Engineer: How does a small helical binder grip a surface where charged side chains, exposed backbone and small hydrophobic patches lie side by side? That is the problem at this site of strands and loops on large ribosomal subunit protein bL25 from Gemmatimonadota.

The target sequence is: MAASPTLKASLRQSAGKGTARKLRAAGQVPAVLYGRSEKPRPLAVNAHELGLLIAAVNVENTLVRLDIDGERPQDVLLREVQMHPYKPEALHVDFFHVHAGETLHVKIPVRLVGTPVGVHTDGGILDQVLYDLEVECLPGNIPDGVEIDVSNLVLGESVRVGDVPAREGVKFLQDGELPIASVVGSARGESEAADTEEAETEPEVLRARKGDED

The starting minibinder is: MDPMEEVYFMNADEIIELYEELERLAKENPEELAEYYREFLRGMKEHPGRVTPRIEYMKNLMMELLKEAEQ

Predicted starting complex, target first:
């Protein structure tokens, strides 16, 4: 059974405008911890450890155990990670304190399984529109994701948010009419390139009027 | 830049400093906080793509500060 990953953090004093640059030079990322409406708390986390965490899990739906020096570890979500526009490094992280009895909103990944009939039989293309679904749930009920079987989709059909099977303890927040995936027609499946060349090269021979005029 | 967009671009220290100023406003001039809050809400409507969890947090924080100021 997988345990929540742990990230170590230091509580820091808000020290003005130059402190963030010094932290980053020392391999630290400035962060803030807040909750629904709690007083925000300034933190620092190790940049390398943060990078490993982000690479290892989907931070949008993974509770992280934040170990702040001198305090009991607490469960958080990484609500924002600001990345440097020109470098592959984090500039700032927002942590959101998660309370066990309180619902929260998370995005969970959508995984389509199976090959639609409309694709392999009718030459269509599976077009996935939503890659994540927004859900409301208690922290103990956060799903890893949703698998949706699309094997029976035929050309021109869609699966929508309202078609997703209900899950205990999970409420889907998006409009049920919103499409998740569709099977649509493909230019390659229609062999339009062959039709184009045939039309451009042979119509003049099809001009039976050339023969008629005699 | 409207107040919501300013928060969108803030760093950790700026968020802390803003909180201290909003807390001060709630005590000393809650009508100014209410005006700031209304402008913040307008920015959320005008730039819905920038309504992040941080922005939601700031909205909730100001609502609570204004409730406490009215009591």
């Amino acid at each position: 059974m997988a345990a929540s990953p742990t990230l170590k953090a230091s509580l820091r004093q808000s020290a003005g405008k130059g402190t963030a640059r010094k932290l980053r030079a020392a391999g630290q990322v400035p962060a803030v911890l807040y909750g629904r409406s709690e007083k925000p708390r300034p933190l620092a986390v190790n940049a390398h450890e943060l990078g490993l965490l982000i690479a290892a899990v989907n931070v949008e739906n993974t509770l992280v155990r934040l170990d702040i020096d001198g305090e009991r570890p607490q469960d958080v979500l990484l609500r924002e990670v600001q990345m440097h526009p020109y470098k592959p490094e984090a500039l700032h992280v927002d942590f959101f304190h998660v309370h066990a009895g309180e619902t929260l909103h998370v995005k969970i990944p959508v995984r389509l399984v199976g090959t639609p009939v409309g694709v392999h039989t009718d030459g269509g293309i599976l077009d996935q529109v939503l890659y994540d679904l927004e859900v409301e749930c208690l922290p103990g009920n956060i799903p890893d994701g949703v698998e949706i079987d699309v094997s029976n989709l035929v050309l021109g059909e869609s699966v929508r948010v309202g078609d997703v099977p209900a899950r205990e303890g999970v409420k889907f927040l998006q409009d049920g009419e919103l499409p998740i995936a569709s099977v649509v027609g493909s230019a390659r499946g229609e062999s339009e390139a062959a039709d184009t060349e045939e039309a451009e090269t042979e119509p003049e021979v099809l001009r039976a009027r050339k023969g008629d005029e005699d | 830049m409207d107040p919501m967009e300013e928060v969108y671009f803030m760093n950790a220290d700026e968020i802390i400093e803003l909180y201290e100023e909003l807390e001060r406003l709630a005590k000393e001039n809650p009508e100014e906080l209410a005006e700031y809050y209304r402008e913040f809400l307008r920015g959320m409507k005008e730039h819905p793509g920038r309504v992040t969890p941080r922005i939601e947090y700031m909205k909730n924080l100001m609502m609570e500060l204004l409730k406490e100021a009215e009591q």

Analyst: It has to cover nonpolar surface while finding partners for the polar groups it shields from water. The structures and outcomes here are all predictions, with no measured affinities behind them.

Engineer: What happens with aspartate in place of Asn11, in the binder loop before helix 2?

Analyst: The predicted effect is positive, and this mutant becomes the running best. Either residue only grazes target His92, so the local contacts don't explain the gain. Elsewhere, binder Tyr57 now rests against target Pro40, and binder Asn60 hydrogen-bonds to the backbone of target Arg36.

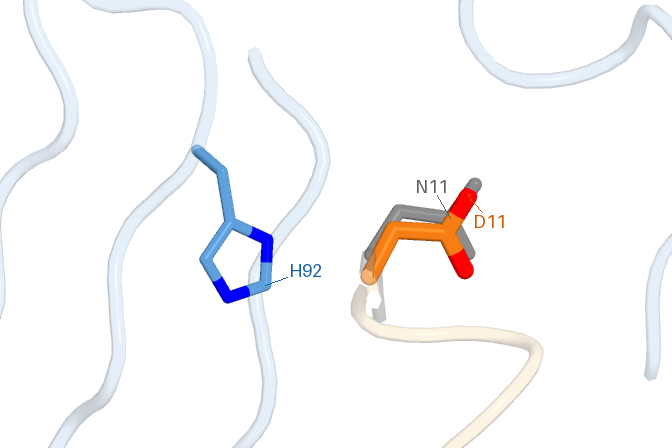
Aspartate in place of Asn11 near target His92, with the old side chain gray, the new one orange and the target blue. Here and below, any dashes link polar atoms that lie close in one sampled model; some don't hold up in repeat predictions, and the text doesn't count them.

Engineer: What about serine in place of Tyr19 in helix 2, with threonine in place of Arg54 in helix 4?

Analyst: That is a large predicted loss, and neither swap is kept. Binder Tyr19 lies against target Lys39 and Pro40, while binder Arg54 forms salt bridges with target Glu80 and Asp94 and a hydrogen bond with His92. The mutant cannot be placed reliably on the target. Losing both a broad ring and a long, positive side chain plausibly explains this, but their shares can't be separated.

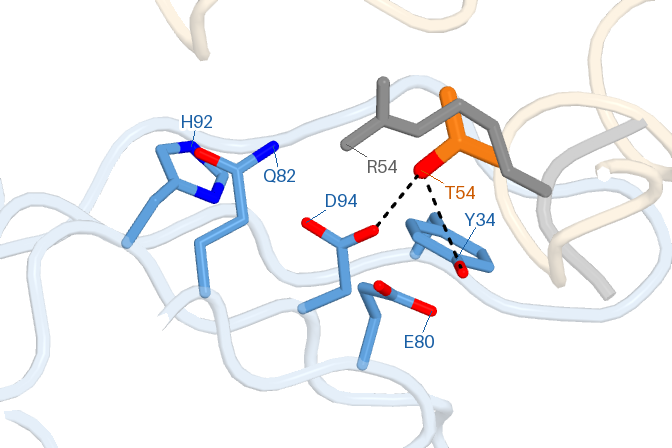
Threonine in place of Arg54, with target Tyr34, Glu80, Gln82, His92 and Asp94.

Engineer: And histidine in place of Asp13, in helix 2?

Analyst: The modelled interaction gets much weaker, so aspartate stays. Its salt bridge with target Arg12 gives way to histidine packing against target Ser14, and binder Tyr57 loses contact with target Gly35, Arg36 and Pro40. A new salt bridge from binder Glu20 to target Lys39 doesn't compensate. The target's arginine probably favors a negative partner.

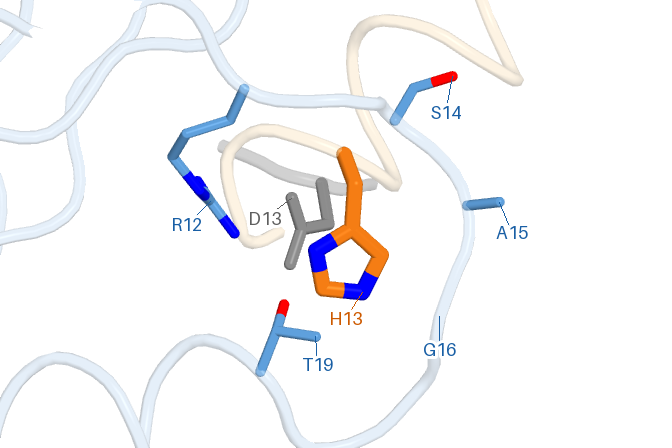
Histidine in place of Asp13, with target Arg12, Ser14, Ala15 and Gly16.

Engineer: How does valine in place of Ile16 fare, further along that helix?

Analyst: It comes out about level in the prediction and is not adopted. Valine, one carbon smaller, keeps the contacts with target Pro40 and Pro42 but gives up Arg41. Either branched side chain seems able to cover the nonpolar proline rings.

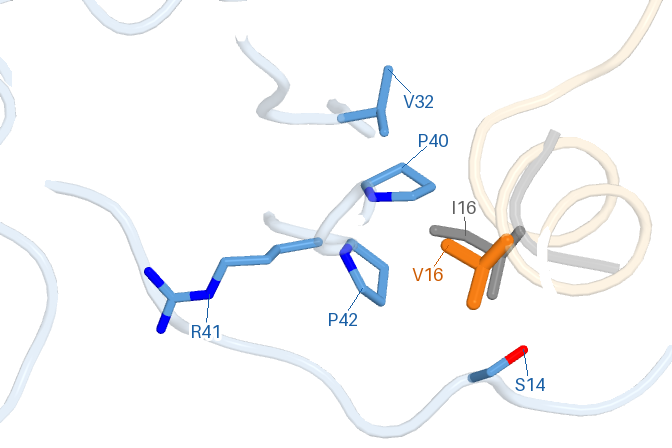
Valine in place of Ile16, with target Val32, Pro40, Arg41 and Pro42.

Engineer: What does glutamine in place of Tyr19 do?

Analyst: It is expected to hurt badly, so tyrosine remains. With the ring that covers target Lys39 and Pro40 gone, no dependable bound arrangement emerges. Aromatic rings stack well on proline and on lysine's hydrocarbon stem, which a flexible amide probably can't match. Losing this tyrosine might therefore also account for the earlier double mutant's result.

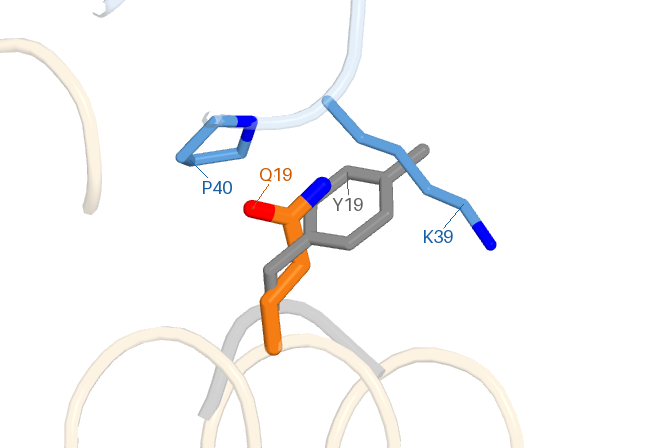
Glutamine in place of Tyr19, with target Lys39 and Pro40.

Engineer: And proline in place of Ala12, at the start of helix 2?

Analyst: This mutant comes out ahead in the prediction and becomes the running best. Alanine touches target Ala31, whereas proline sits against target Gln82 and His92. Next door, binder Asp13 gains hydrogen bonds to target His92 and the Gly16 backbone, although binder Asn60 loses its bond to target Arg36. Proline often suits the start of a helix, and its rigidity may help position its neighbor.

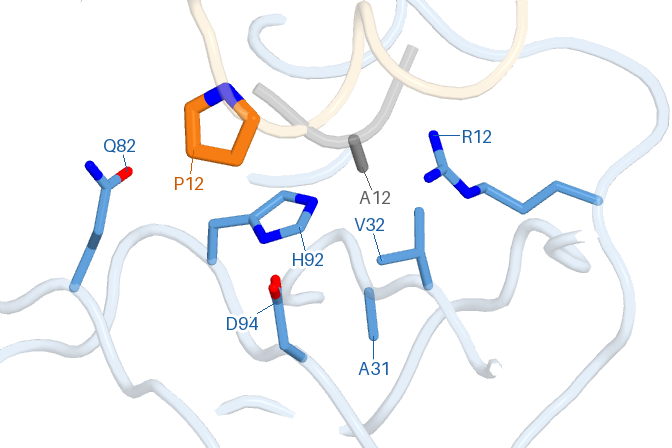
Proline in place of Ala12, with target Ala31, Gln82 and His92.

Engineer: What about serine in place of Thr52, in the loop before helix 4?

Analyst: Predicted binding is essentially unchanged, and threonine stays. Both residues hydrogen-bond to target Glu80, which suggests that threonine's extra methyl group contributes little.

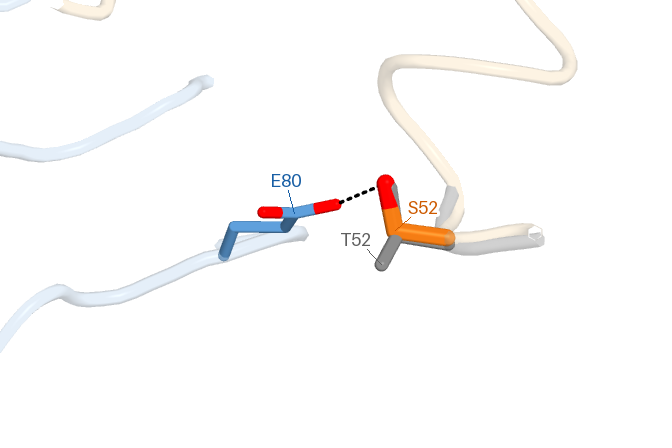
Serine in place of Thr52, with target Glu80.

Engineer: Suppose helix 4 takes valine in place of Leu61 and aspartate in place of Glu64?

Analyst: Together they give a predicted gain, and both enter the running best. The old residues only brush the target loop around Ser37. Both new ones pack against that serine, and binder Asp64 also hydrogen-bonds to it and forms a salt bridge with target Arg36. Binder Asn60 regains its bond to the Arg36 backbone, and binder Tyr19 reaches target Glu38. Shorter side chains may let the helix settle closer, though neither swap can take the credit alone.

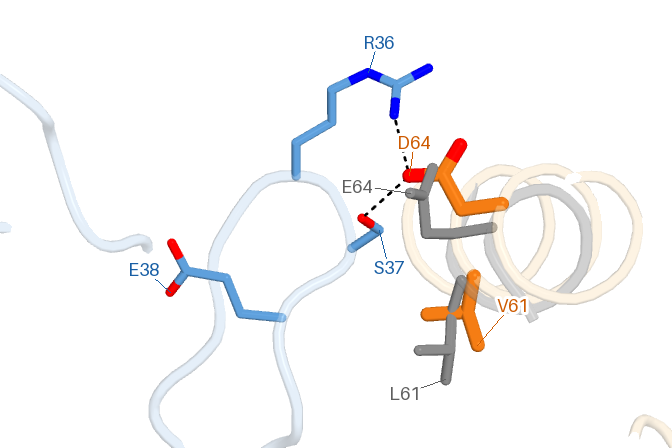
Valine in place of Leu61 and aspartate in place of Glu64, with target Arg36, Ser37 and Glu38.

Engineer: What follows from asparagine in place of Asp64?

Analyst: The modelled interaction holds about steady, and aspartate is retained. Asparagine loses the salt bridge to target Arg36 and the hydrogen bond to Ser37, which it hardly reaches. Those bonds therefore look dispensable. The preceding gain may owe more to binder Val61, or to a shorter side chain at position 64.

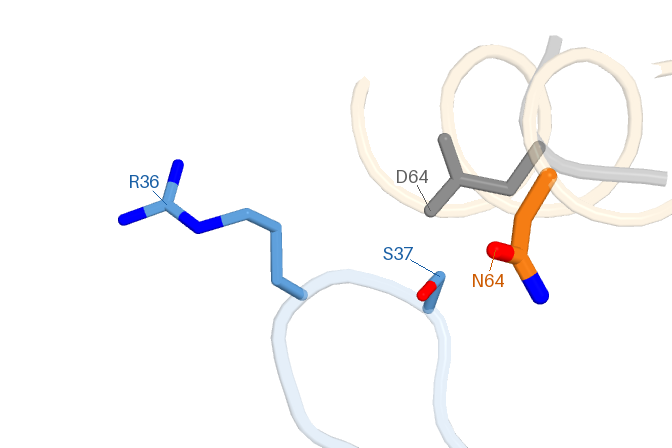
Asparagine in place of Asp64, with target Arg36 and Ser37.

Engineer: And asparagine in place of Glu20, in helix 2?

Analyst: The predicted effect is neutral, so the running best stands. Both residues make only glancing contact with target Lys39, so the negative charge apparently adds little here.

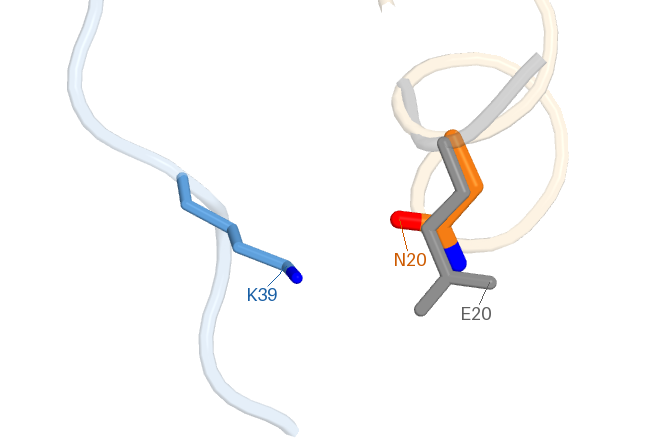
Asparagine in place of Glu20, with target Lys39.

Engineer: How does valine in place of Ile16 do in the present running best?

Analyst: Again the prediction is about even, and isoleucine stays. Valine trades target Val32 for Ala15 while keeping Pro40 and Pro42. The prolines are the common thread in both backgrounds.

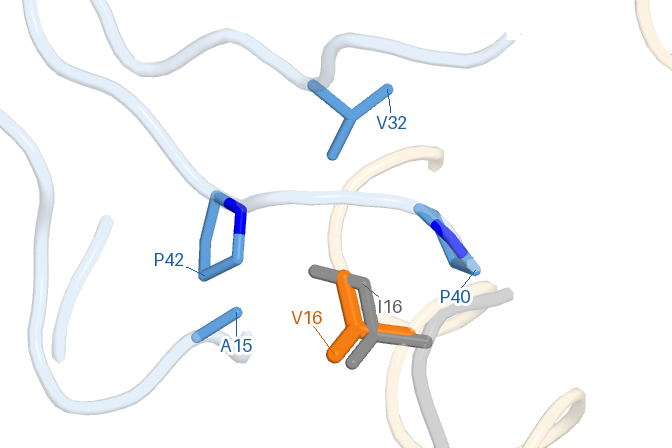
Valine in place of Ile16, with target Ala15, Val32, Pro40 and Pro42.

Engineer: What about aspartate in place of Glu39, in the binder's helix 3?

Analyst: It is expected neither to help nor to hurt, and is left out. Neither residue has a lasting contact with the target, so shortening the side chain probably leaves the interface alone.

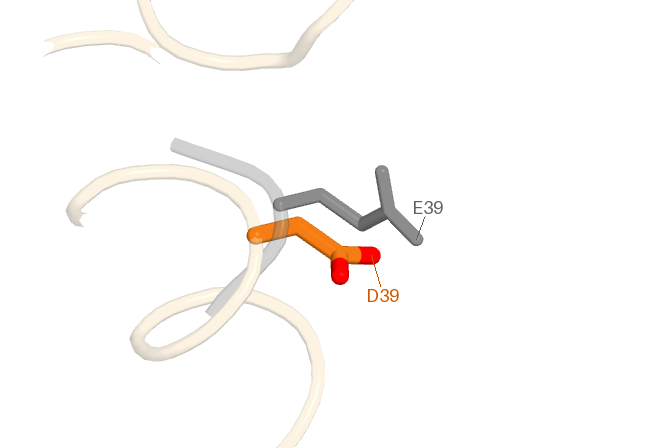
Aspartate in place of Glu39, with no target residue near enough to draw.

Engineer: And threonine in place of Pro12, with aspartate in place of Asn60 in helix 4?

Analyst: This mutant comes out far behind in the prediction, and both swaps are dropped. Threonine keeps proline's contact with target His92, adds Val32 and hydrogen-bonds to Arg12. However, binder Asp13 loses target Ala15 and its bond to His92, and binder Ile15 leaves target Tyr34. At binder position 60, packing and a hydrogen bond to target Arg36 give way to a backbone hydrogen bond with Ser37.

The start of helix 2 may shift without proline, and aspartate's side chain can't donate a hydrogen bond as asparagine's can. Either swap, or both, could be responsible.

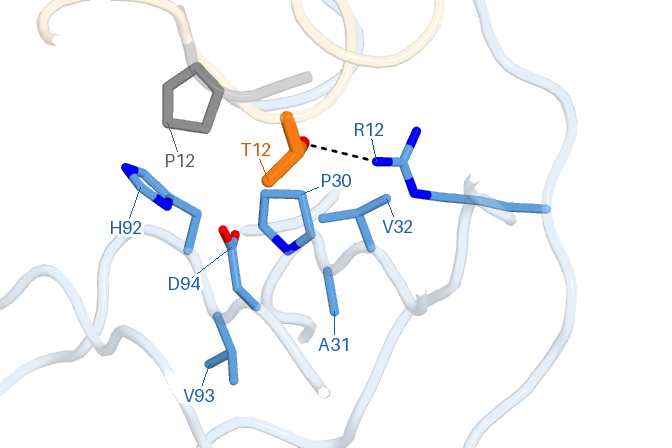
Threonine in place of Pro12, with target Arg12, Val32 and His92.

Engineer: What if valine in place of Ile16 is combined with serine in place of Thr52?

Analyst: There is no clear predicted change, and the pair is not carried forward. Valine gives up target Val32 but still covers Pro40 and Pro42, while serine keeps the hydrogen bond to target Glu80. These conservative swaps appear as tolerable together as apart.

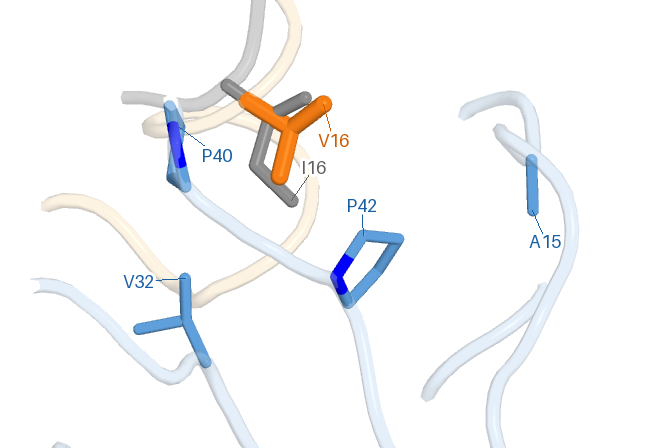
Valine in place of Ile16 in the double mutant, with target Ala15, Val32, Pro40 and Pro42.

Engineer: And serine in place of Asp13?

Analyst: The predicted effect is negative, so aspartate stays. Serine gives up the salt bridge to target Arg12, the packing against Ala15 and the hydrogen bonds to His92 and the Gly16 backbone, leaving a faint touch on His92. Histidine and serine differ greatly in size, yet both lack the carboxylate, which points to that group as the important feature.

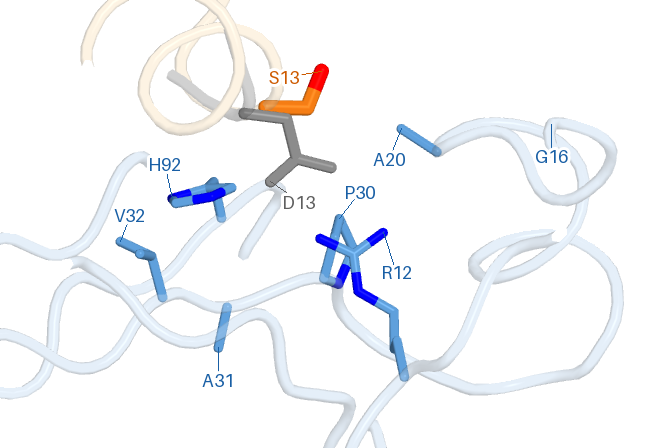
Serine in place of Asp13, with target Arg12, Gly16 and His92.

Engineer: Which design is best overall?

Analyst: It has aspartate in place of Asn11, proline in place of Ala12, valine in place of Leu61 and aspartate in place of Glu64. Its modelled interaction is far stronger than the starting design's, and its interface is predicted with confidence.

Its sequence is: MDPMEEVYFMDPDEIIELYEELERLAKENPEELAEYYREFLRGMKEHPGRVTPRIEYMKNVMMDLLKEAEQ

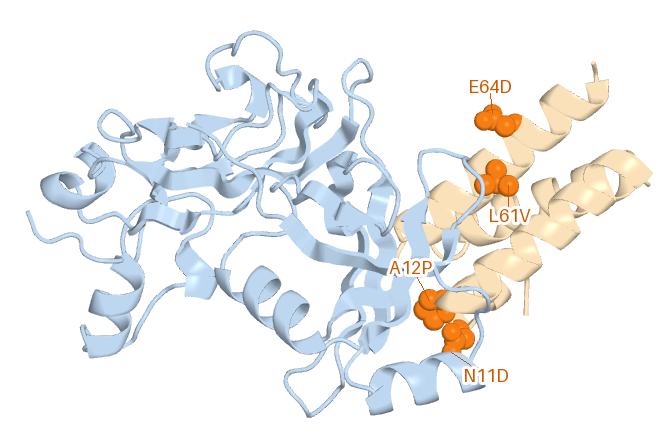
The whole final complex, with the target pale blue, the binder pale orange and the side chains that differ from the start as orange spheres.

Engineer: So what does this target want from a binder?

Analyst: On binder helix 2, the predictions most clearly favor aspartate at position 13, facing target Arg12, and tyrosine at 19, over target Lys39 and Pro40. They also favor aspartate at 11 and proline at 12, and accept isoleucine or valine at 16 against the target's prolines. Threonine or serine serves at binder position 52, beside target Glu80.

On helix 4, the favored design pairs binder Arg54 with target Glu80 and Asp94, and lays binder Tyr57 and Asn60 along the target loop around Arg36, though no single swap isolates any of these. Valine at 61 with aspartate or asparagine at 64 suits the same loop.

The predictions argue against removing the carboxylate at 13 or the ring at 19, and against replacing binder Pro12 and Asn60 together with threonine and aspartate. Charge seems to matter only in particular places, since neutralizing binder position 20 or 64 has little predicted cost.